The starting design is an 86-residue minibinder that rests two helices, a loop and a strand against its target, aspartate 1-decarboxylase.

Target sequence: MLRTMLTAKIHRATVTQADLHYVGSVTIDADLLEAADLLPGEQVTIVDINNGARLETYAIAGPAGSGVIGINGAAARLVQPGDLVIIIAYGMMDDAEARRHVPRVLFVDAENRIIGRGHDPAEALPDDPSSLRGDLAVPGNPVTAAARRGTPTHQAPVALPASRTVVAPR

Starting binder: GKIKMSYGEVGRNPELAKLFREAWEALFEVMEEEGLDTENSRVFFDELEISDDYKEFTYRVEINGKTYRIYIRFEDGEVSYEIEEQ

Backbone model:
Amino acid sequence: MLRTMLTAKIHRATVTQADLHYVGSVTIDADLLEAADLLPGEQVTIVDINNGARLETYAIAGPAGSGVIGINGAAARLVQPGDLVIIIAYGMMDDAEARRHVPRVLFVDAENRIIGRGHDPAEALPDDPSSLRGDLAVPGNPVTAAARRGTPTHQAPVALPASRTVVAPR
Amino acid sequence: GKIKMSYGEVGRNPELAKLFREAWEALFEVMEEEGLDTENSRVFFDELEISDDYKEFTYRVEINGKTYRIYIRFEDGEVSYEIEEQ
């Protein structure tokens, strides 16, 4: 009997870019692929923690050490930069292999750097300071580059009617 | 003030994640309404400006060798936009 088993999980990774012009895929930092024992071209499931979306696609390798998680193709409308995702891989194996199988679970920080490794699919997230920082979720004084707002020509002189606002059913 | 955000902070803050989601959806509706070739776009978040009266997202969008700066503004429960070709 063949069983479909969890083979890898990258837990609470941050999406860093979106490229609609690419073929449907997910770009993953090669260091994360290696640590999870994921091959380029391998099927993965992406679960978006922020909106509940779930999609299947295939992995491509991004620059090692970059922290890149790039959603490519139409899926980028659904899973956007800044979202937290769980990247999951499954594999088929016989019953005997399944009973001794140990998945690779990666825990990453906000920059997608590996901060922990596990092999228990039920393993809980290590102490995550984000739950202790709920009152600091929007830093009081994030530094921004350049005063781009100084151009008055970006005032909505091309004012489409408020009917464009129906976009916010979320 | 203007905010340049690490993406790692957005998804970890439910209110911020919701705001970014609303802006993202508005951006795609704007691009489609303006007839931009959305399927061949590459989108970069540039900045979020927050004031007492409004919130404004600035995106840079690359399509077929052209670059656009797209502003999405939330003010008084309404959404408006502006597009500048670079």
């Amino acid at each position: 009997m063949l069983r479909t088993m969890l083979t890898a999980k990258i837990h609470r990774a941050t999406v860093t870019q979106a490229d609609l012009h690419y073929v449907g895929s997910v770009t993953i930092d090669a260091d994360l692929l290696e640590a999870a024992d994921l091959l380029p071209g391998e099927q993965v499931t992406i679960v978006d923690i922020n909106n509940g979306a779930r999609l299947e696609t295939y992995a491509i390798a991004g620059p090692a050490g970059s922290g890149v998680i790039g959603i490519n193709g139409a899926a980028a409308r659904l899973v956007q930069p800044g979202d937290l995702v769980i990247i999951i891989a499954y594999g088929m194996m016989d019953d005997a292999e399944a009973r001794r199988h140990v998945p690779r679970v990666l825990f990453v920080d906000a920059e997608n750097r590996i901060i922990g490794r596990g092999h228990d699919p039920a393993e809980a997230l290590p102490d995550d300071p984000s739950s202790l920082r709920g009152d600091l979720a929007v830093p009081g004084n994030p530094v921004t580059a350049a005063a781009r707002r100084g151009t008055p020509t970006h005032q909505a002189p091309v004012a489409l009617p408020a009917s464009r606002t129906v976009v916010a059913p979320r | 003030g203007k905010i340049k955000m690490s993406y790692g902070e957005v998804g970890r803050n439910p209110e911020l994640a919701k705001l970014f989601r609303e802006a993202w959806e508005a951006l795609f509706e704007v691009m489609e309404e303006e007839g931009l070739d959305t399927e061949n776009s590459r989108v970069f978040f540039d900045e979020l400006e927050i004031s007492d009266d409004y919130k404004e997202f600035t995106y840079r969008v690359e399509i077929n060798g052209k670059t656009y700066r797209i502003y999405i503004r939330f003010e008084d429960g309404e959404v408006s936009y502006e597009i500048e070709e670079q």

Nothing here is measured; every structure and every effect is a prediction.

Residues belong to the binder unless marked as the target's. On the first helix, Tyr7 lies against target Thr16, Pro81 and Gly82, and Arg12 against target Leu84 and Ala110. The second helix lines Phe20, Arg21, Trp24 and Phe28 up along the target's stretch from Ala76 to Asp83, while Ser41 and Arg42 meet target Asp19 to His21. Each mutant is built on and compared with the best design so far, called the reference.

The first mutant is S6F+V43I. Ser6, in a loop, grazes target Glu111, and Val43, on the second strand, grazes target Ala18. With these edits, predicted binding gets better, and the mutant becomes the reference. The pose shifts, Phe6 remains marginal, and Ile43 also brushes target Leu20. Extra hydrophobic reach may help, but neither edit is tested alone.

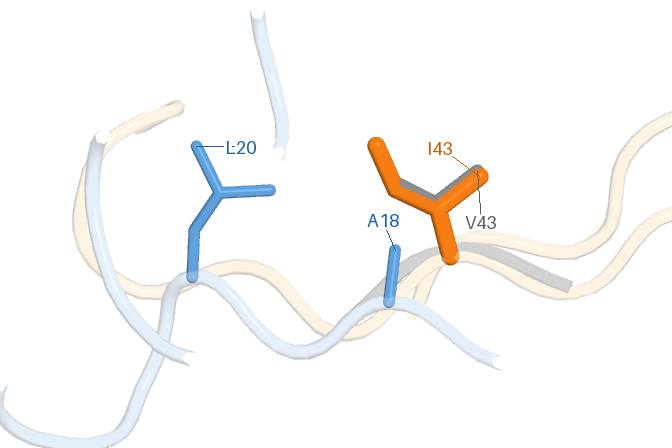
V43I beside target Ala18 and Leu20, with the old side chain gray, the new one orange and target residues blue. Each close-up shows one of several predicted models, with close polar atoms joined by dashes; the discussion ignores those that don't recur across predictions.

In F28W+D46Y, the old Phe28 sits against target Leu20 and Arg77, while Asp46, on the second strand, has no stable partner. In the model, the pair appears to compromise binding severely and is dropped. The binder can no longer be placed reliably. Tryptophan may be too bulky here, though D46Y could share the blame.

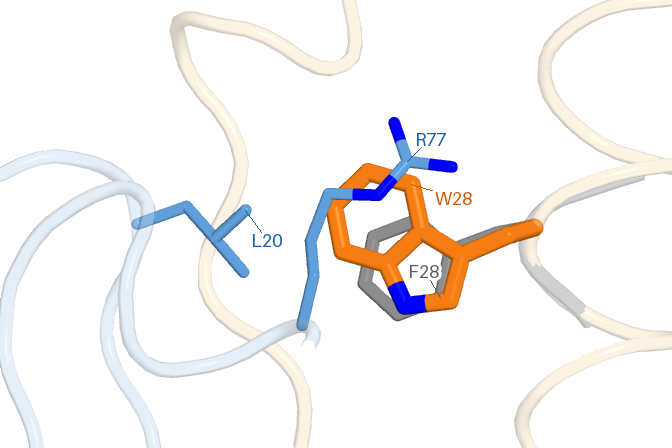
F28W laid onto the earlier pose, with target Leu20 and Arg77.

R21T+W24F alters two second-helix residues. Arg21 hydrogen-bonds to the backbone of target Leu78 and leans on target Gln80. Trp24 covers target Ala18, Gln80 and Pro81 and hydrogen-bonds to the backbone of target Ala76. Should the binder carry both edits, its affinity is expected to fall sharply, so the reference stands. No trustworthy pose emerges. Threonine is short and phenylalanine's ring has no donor, so both bonds are plausibly lost.

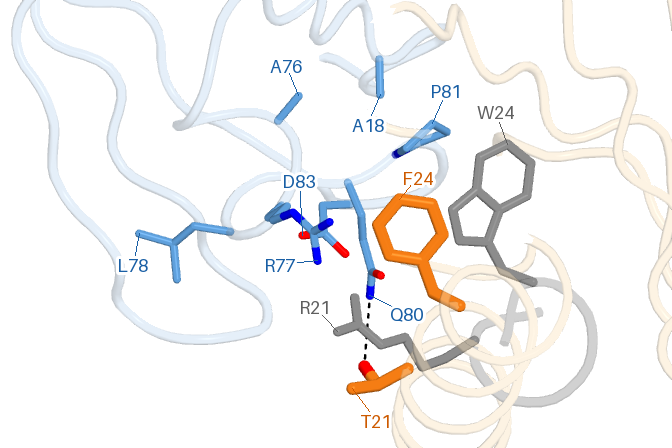
R21T and W24F among target Ala18, Ala76, Arg77, Leu78, Gln80, Pro81 and Asp83.

F6Y+E25R changes Phe6, which skims target Glu111, and Glu25, a second-helix residue without lasting contact. The computed verdict is a loss, and neither edit is kept. Neither new side chain engages the target, and the shifted pose even adds contacts elsewhere, so the contacts do not explain the result.

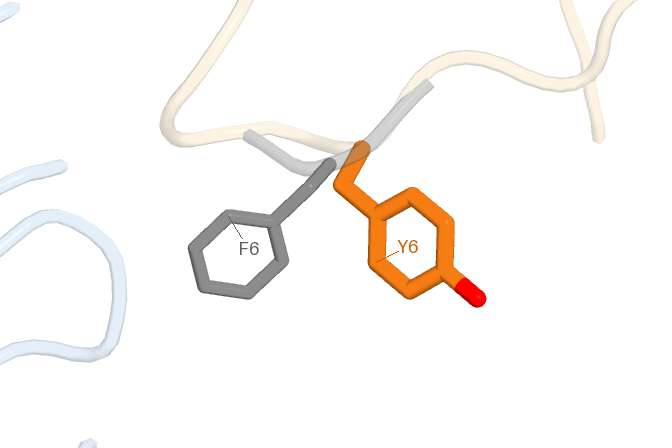
F6Y, with no target residue near enough to draw.

Y7P+F20M replaces the ring lying over target Thr16, Pro81 and Gly82, along with Phe20, whose backbone hydrogen-bonds to target Gln80. When it comes to this pair, predicted binding gets much better, and both edits are carried forward. Pro7 only brushes target Thr14 and Gly82, while Met20 keeps the backbone bond and settles against target Gly82 and Asp83.

The binder also resettles. Phe44 meets target Gln17, Phe45 meets target Pro81, and Trp24 moves its hydrogen bond to the backbone of target Arg77. Gly11 loses its bond to target Gly82, and Glu32 its salt bridge to target Arg77. A compact proline and a flexible methionine may together allow a better overall fit.

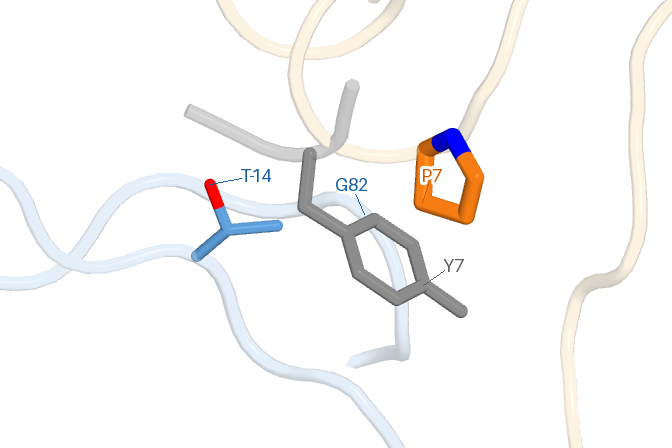
Y7P in the new pose, near target Thr14 and Gly82.

In R12V+E78R, the old Arg12 rests on target Leu84 and Ala110 and hydrogen-bonds to the backbone of the target's own Arg12, despite their like charges. Glu78, on the fifth strand, has no steady partner. The calculation suggests that the pair weakens binding, so it is set aside. Val12 retains only target Leu84. Its short, nonpolar side chain cannot supply the hydrogen bond, which may outweigh any relief from repulsion.

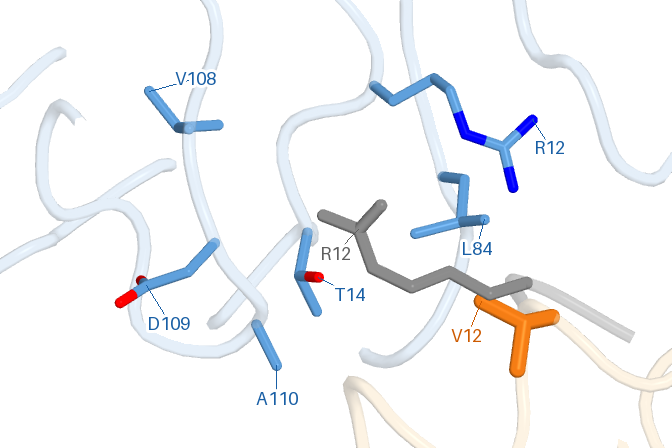
R12V with target Arg12, Thr14, Leu84, Val108, Asp109 and Ala110.

R12H+E29W replaces the same arginine together with Glu29, which lies against target Arg164 from the second helix. If the binder takes these edits, its modelled affinity falls, and the reference stays. His12 holds only target Leu84, and Trp29 finds no lasting contact. Either loss could be responsible.

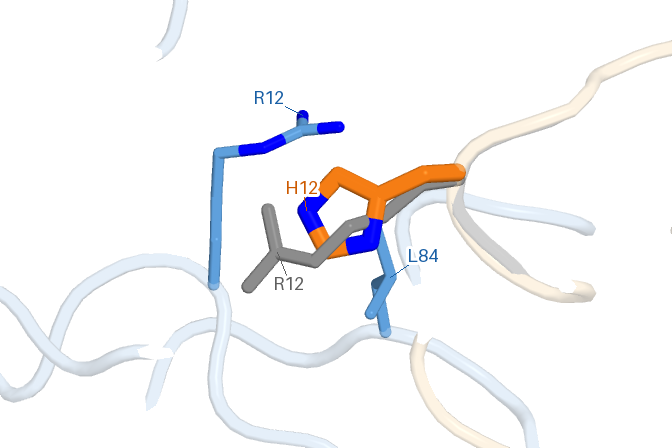
R12H in the new pose, with target Arg12 and Leu84.

A17S+F28Y adds two hydroxyls to the second helix, where Ala17 grazes target Asn50 and Phe28 contacts target Leu20 and Arg77. The prediction comes back as a loss, so both are discarded. The pose shifts but both residues keep their partners, leaving no clear cause. Partly burying a hydroxyl without a hydrogen bond is one possible cost.

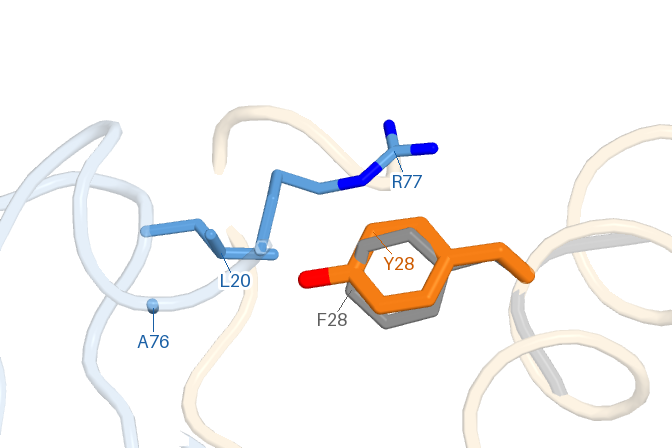
F28Y beside target Leu20, Ala76 and Arg77.

I3K+R12H changes Ile3, a first-strand residue with no stable target contact, and Arg12, with its bond to the target backbone. Here, computed binding gets worse, and the reference is unchanged. Lys3 engages nothing on the target, and His12 again keeps only target Leu84. Histidine can donate hydrogen bonds but probably lacks the reach.

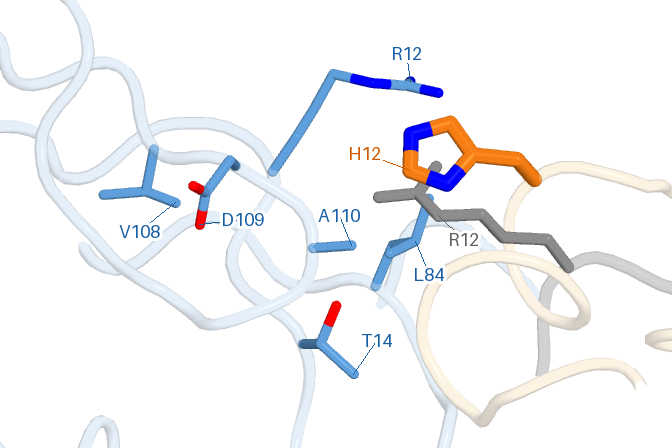
R12H with target Arg12, Thr14, Leu84, Val108, Asp109 and Ala110.

F44V alone shrinks the second-strand residue that rests on target Gln17. In the model, it appears to impair binding, so Phe44 stays. Val44 merely skims target Thr16 and Gln17, and the shifted pose brings both Glu56 and Arg73 near target Arg170, one attracting and one repelling. The ring's broad surface is likely what is missed.

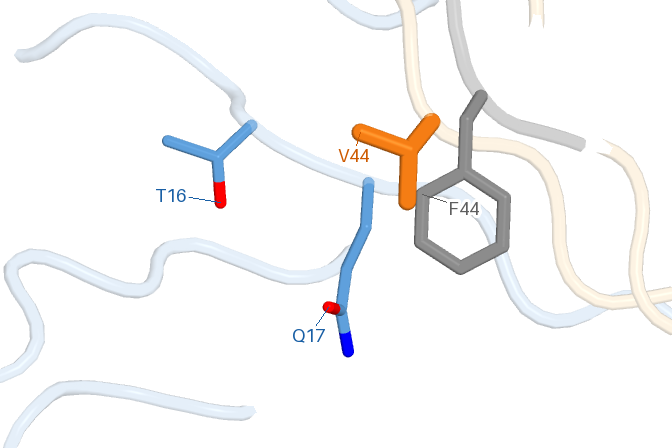
F44V beside target Thr16 and Gln17.

R12V+E39S pairs removal of the hydrogen-bonding arginine with a change at Glu39, a loop residue bonded backbone to backbone with target His21. With both in place, affinity is expected to fall, and neither is kept. Ser39 preserves its bond, which needs no particular side chain, while Val12 touches only target Leu84. Suspicion again falls on position 12.

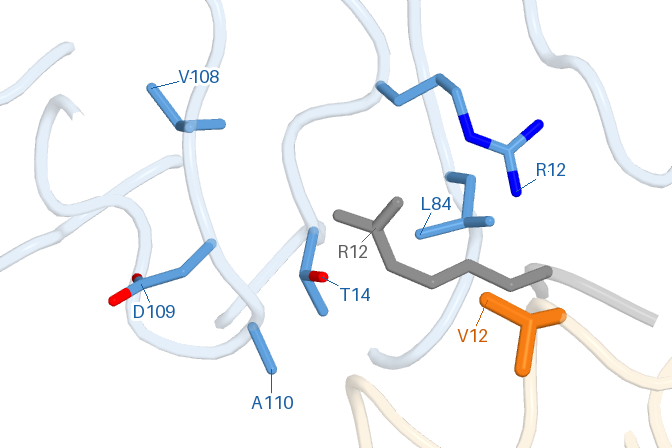
R12V among target Arg12, Thr14, Leu84, Val108, Asp109 and Ala110.

W24Y replaces the tryptophan that covers target Ala18, Gln80 and Pro81 and now bonds to the backbone of target Arg77. The predicted verdict is a gain, making this mutant the reference. In a shifted pose, Tyr24 hydrogen-bonds to the backbone of target Ala76 and nestles against target Arg77, Gln80 and Pro81. Tyrosine still combines a ring with a donor, apparently in a shape that suits this site better.

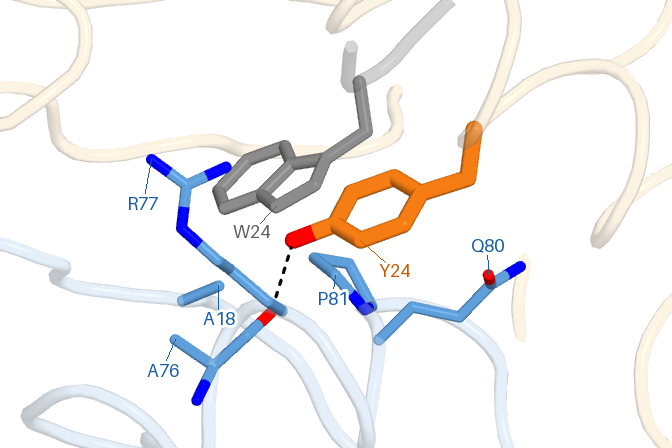
W24Y with target Ala18, Ala76, Arg77, Gln80 and Pro81.

Y24R+I43L exchanges that tyrosine and Ile43, whose backbone now pairs with that of target Ala18. For this mutant, predicted binding gets much worse, and the reference holds. Leu43 keeps its bond, but Arg24 contacts only target Gln80, and Met20 and Arg21 lose their hydrogen bonds to the target. Removing the ring probably unseats the helix, although I43L may contribute.

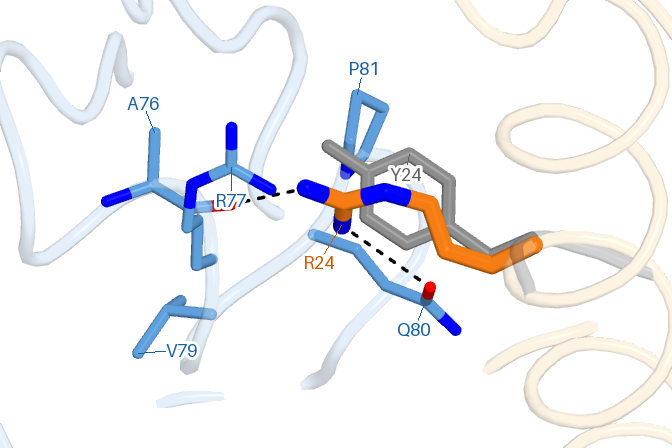
Y24R with target Ala76, Arg77, Val79, Gln80 and Pro81.

In R12H+E34K, the old Arg12 still bonds to the backbone of target Arg12 and leans on target Leu84, while Glu34, on the second helix, has no steady partner. As modelled, the pair appears to hurt binding and is left behind. His12 keeps the packing without the bond, and Glu39 and Asn40 let go of target His21. Either change could account for the decline.

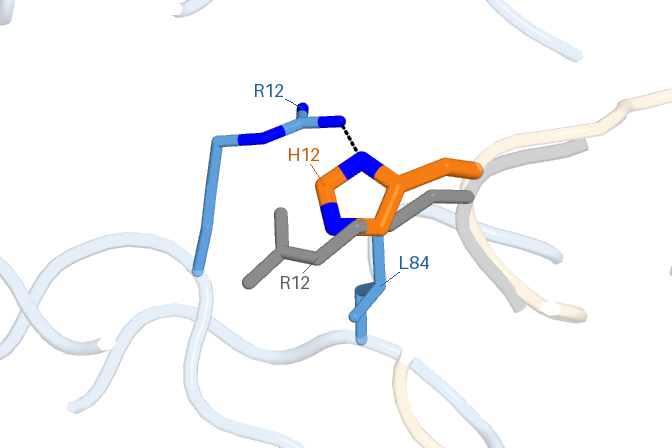
R12H beside target Arg12 and Leu84.

S41A removes a hydroxyl from a loop residue whose backbone pairs with that of target Leu20. Should the binder carry it, predicted affinity holds about steady, and the reference keeps Ser41. Ala41 makes the same bond despite a shift in pose, suggesting that the hydroxyl matters little.

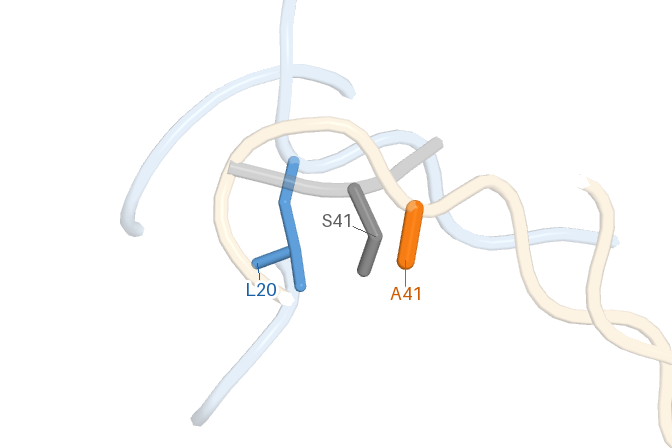
S41A next to target Leu20.

The best design overall carries S6F+Y7P+F20M+W24Y+V43I. It is predicted to bind far better than the start, with a confidently modelled interface.

Final binder: GKIKMFPGEVGRNPELAKLMREAYEALFEVMEEEGLDTENSRIFFDELEISDDYKEFTYRVEINGKTYRIYIRFEDGEVSYEIEEQ

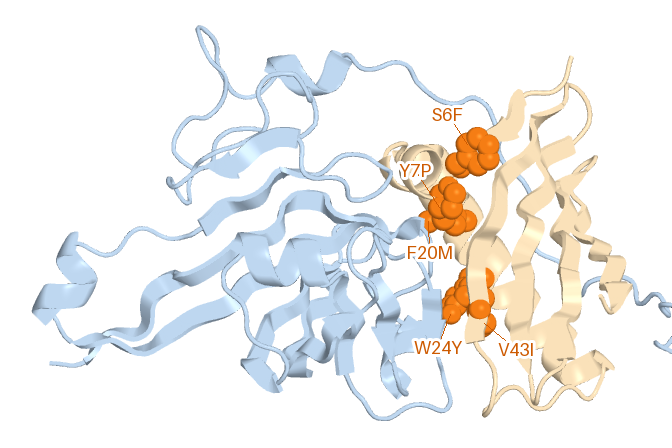
The final complex, with the target pale blue, the binder pale orange and side chains that differ from the start as orange spheres.

The predictions favor a second helix fitted closely to the target's stretch from Ala76 to Asp83. Position 24 does best with an aromatic hydrogen-bond donor, tyrosine ahead of tryptophan, flanked by arginine at 21 and phenylalanine at 28. Methionine at 20 and proline at 7 are favored as a pair, as are phenylalanine at 6 and isoleucine at 43. Position 12 seems to need arginine's long reach despite the nearby positive charge, though it is never changed alone. Along target Gln17 to His21, positions 39, 41 and 43 supply backbone bonds, Arg42 forms a salt bridge with target Asp19, and position 44 prefers a broad ring.

The same predictions argue against valine at 44 and, less firmly because the edits come in pairs, against shortening 12 or 21, removing the ring or donor at 24, and enlarging the ring at 28.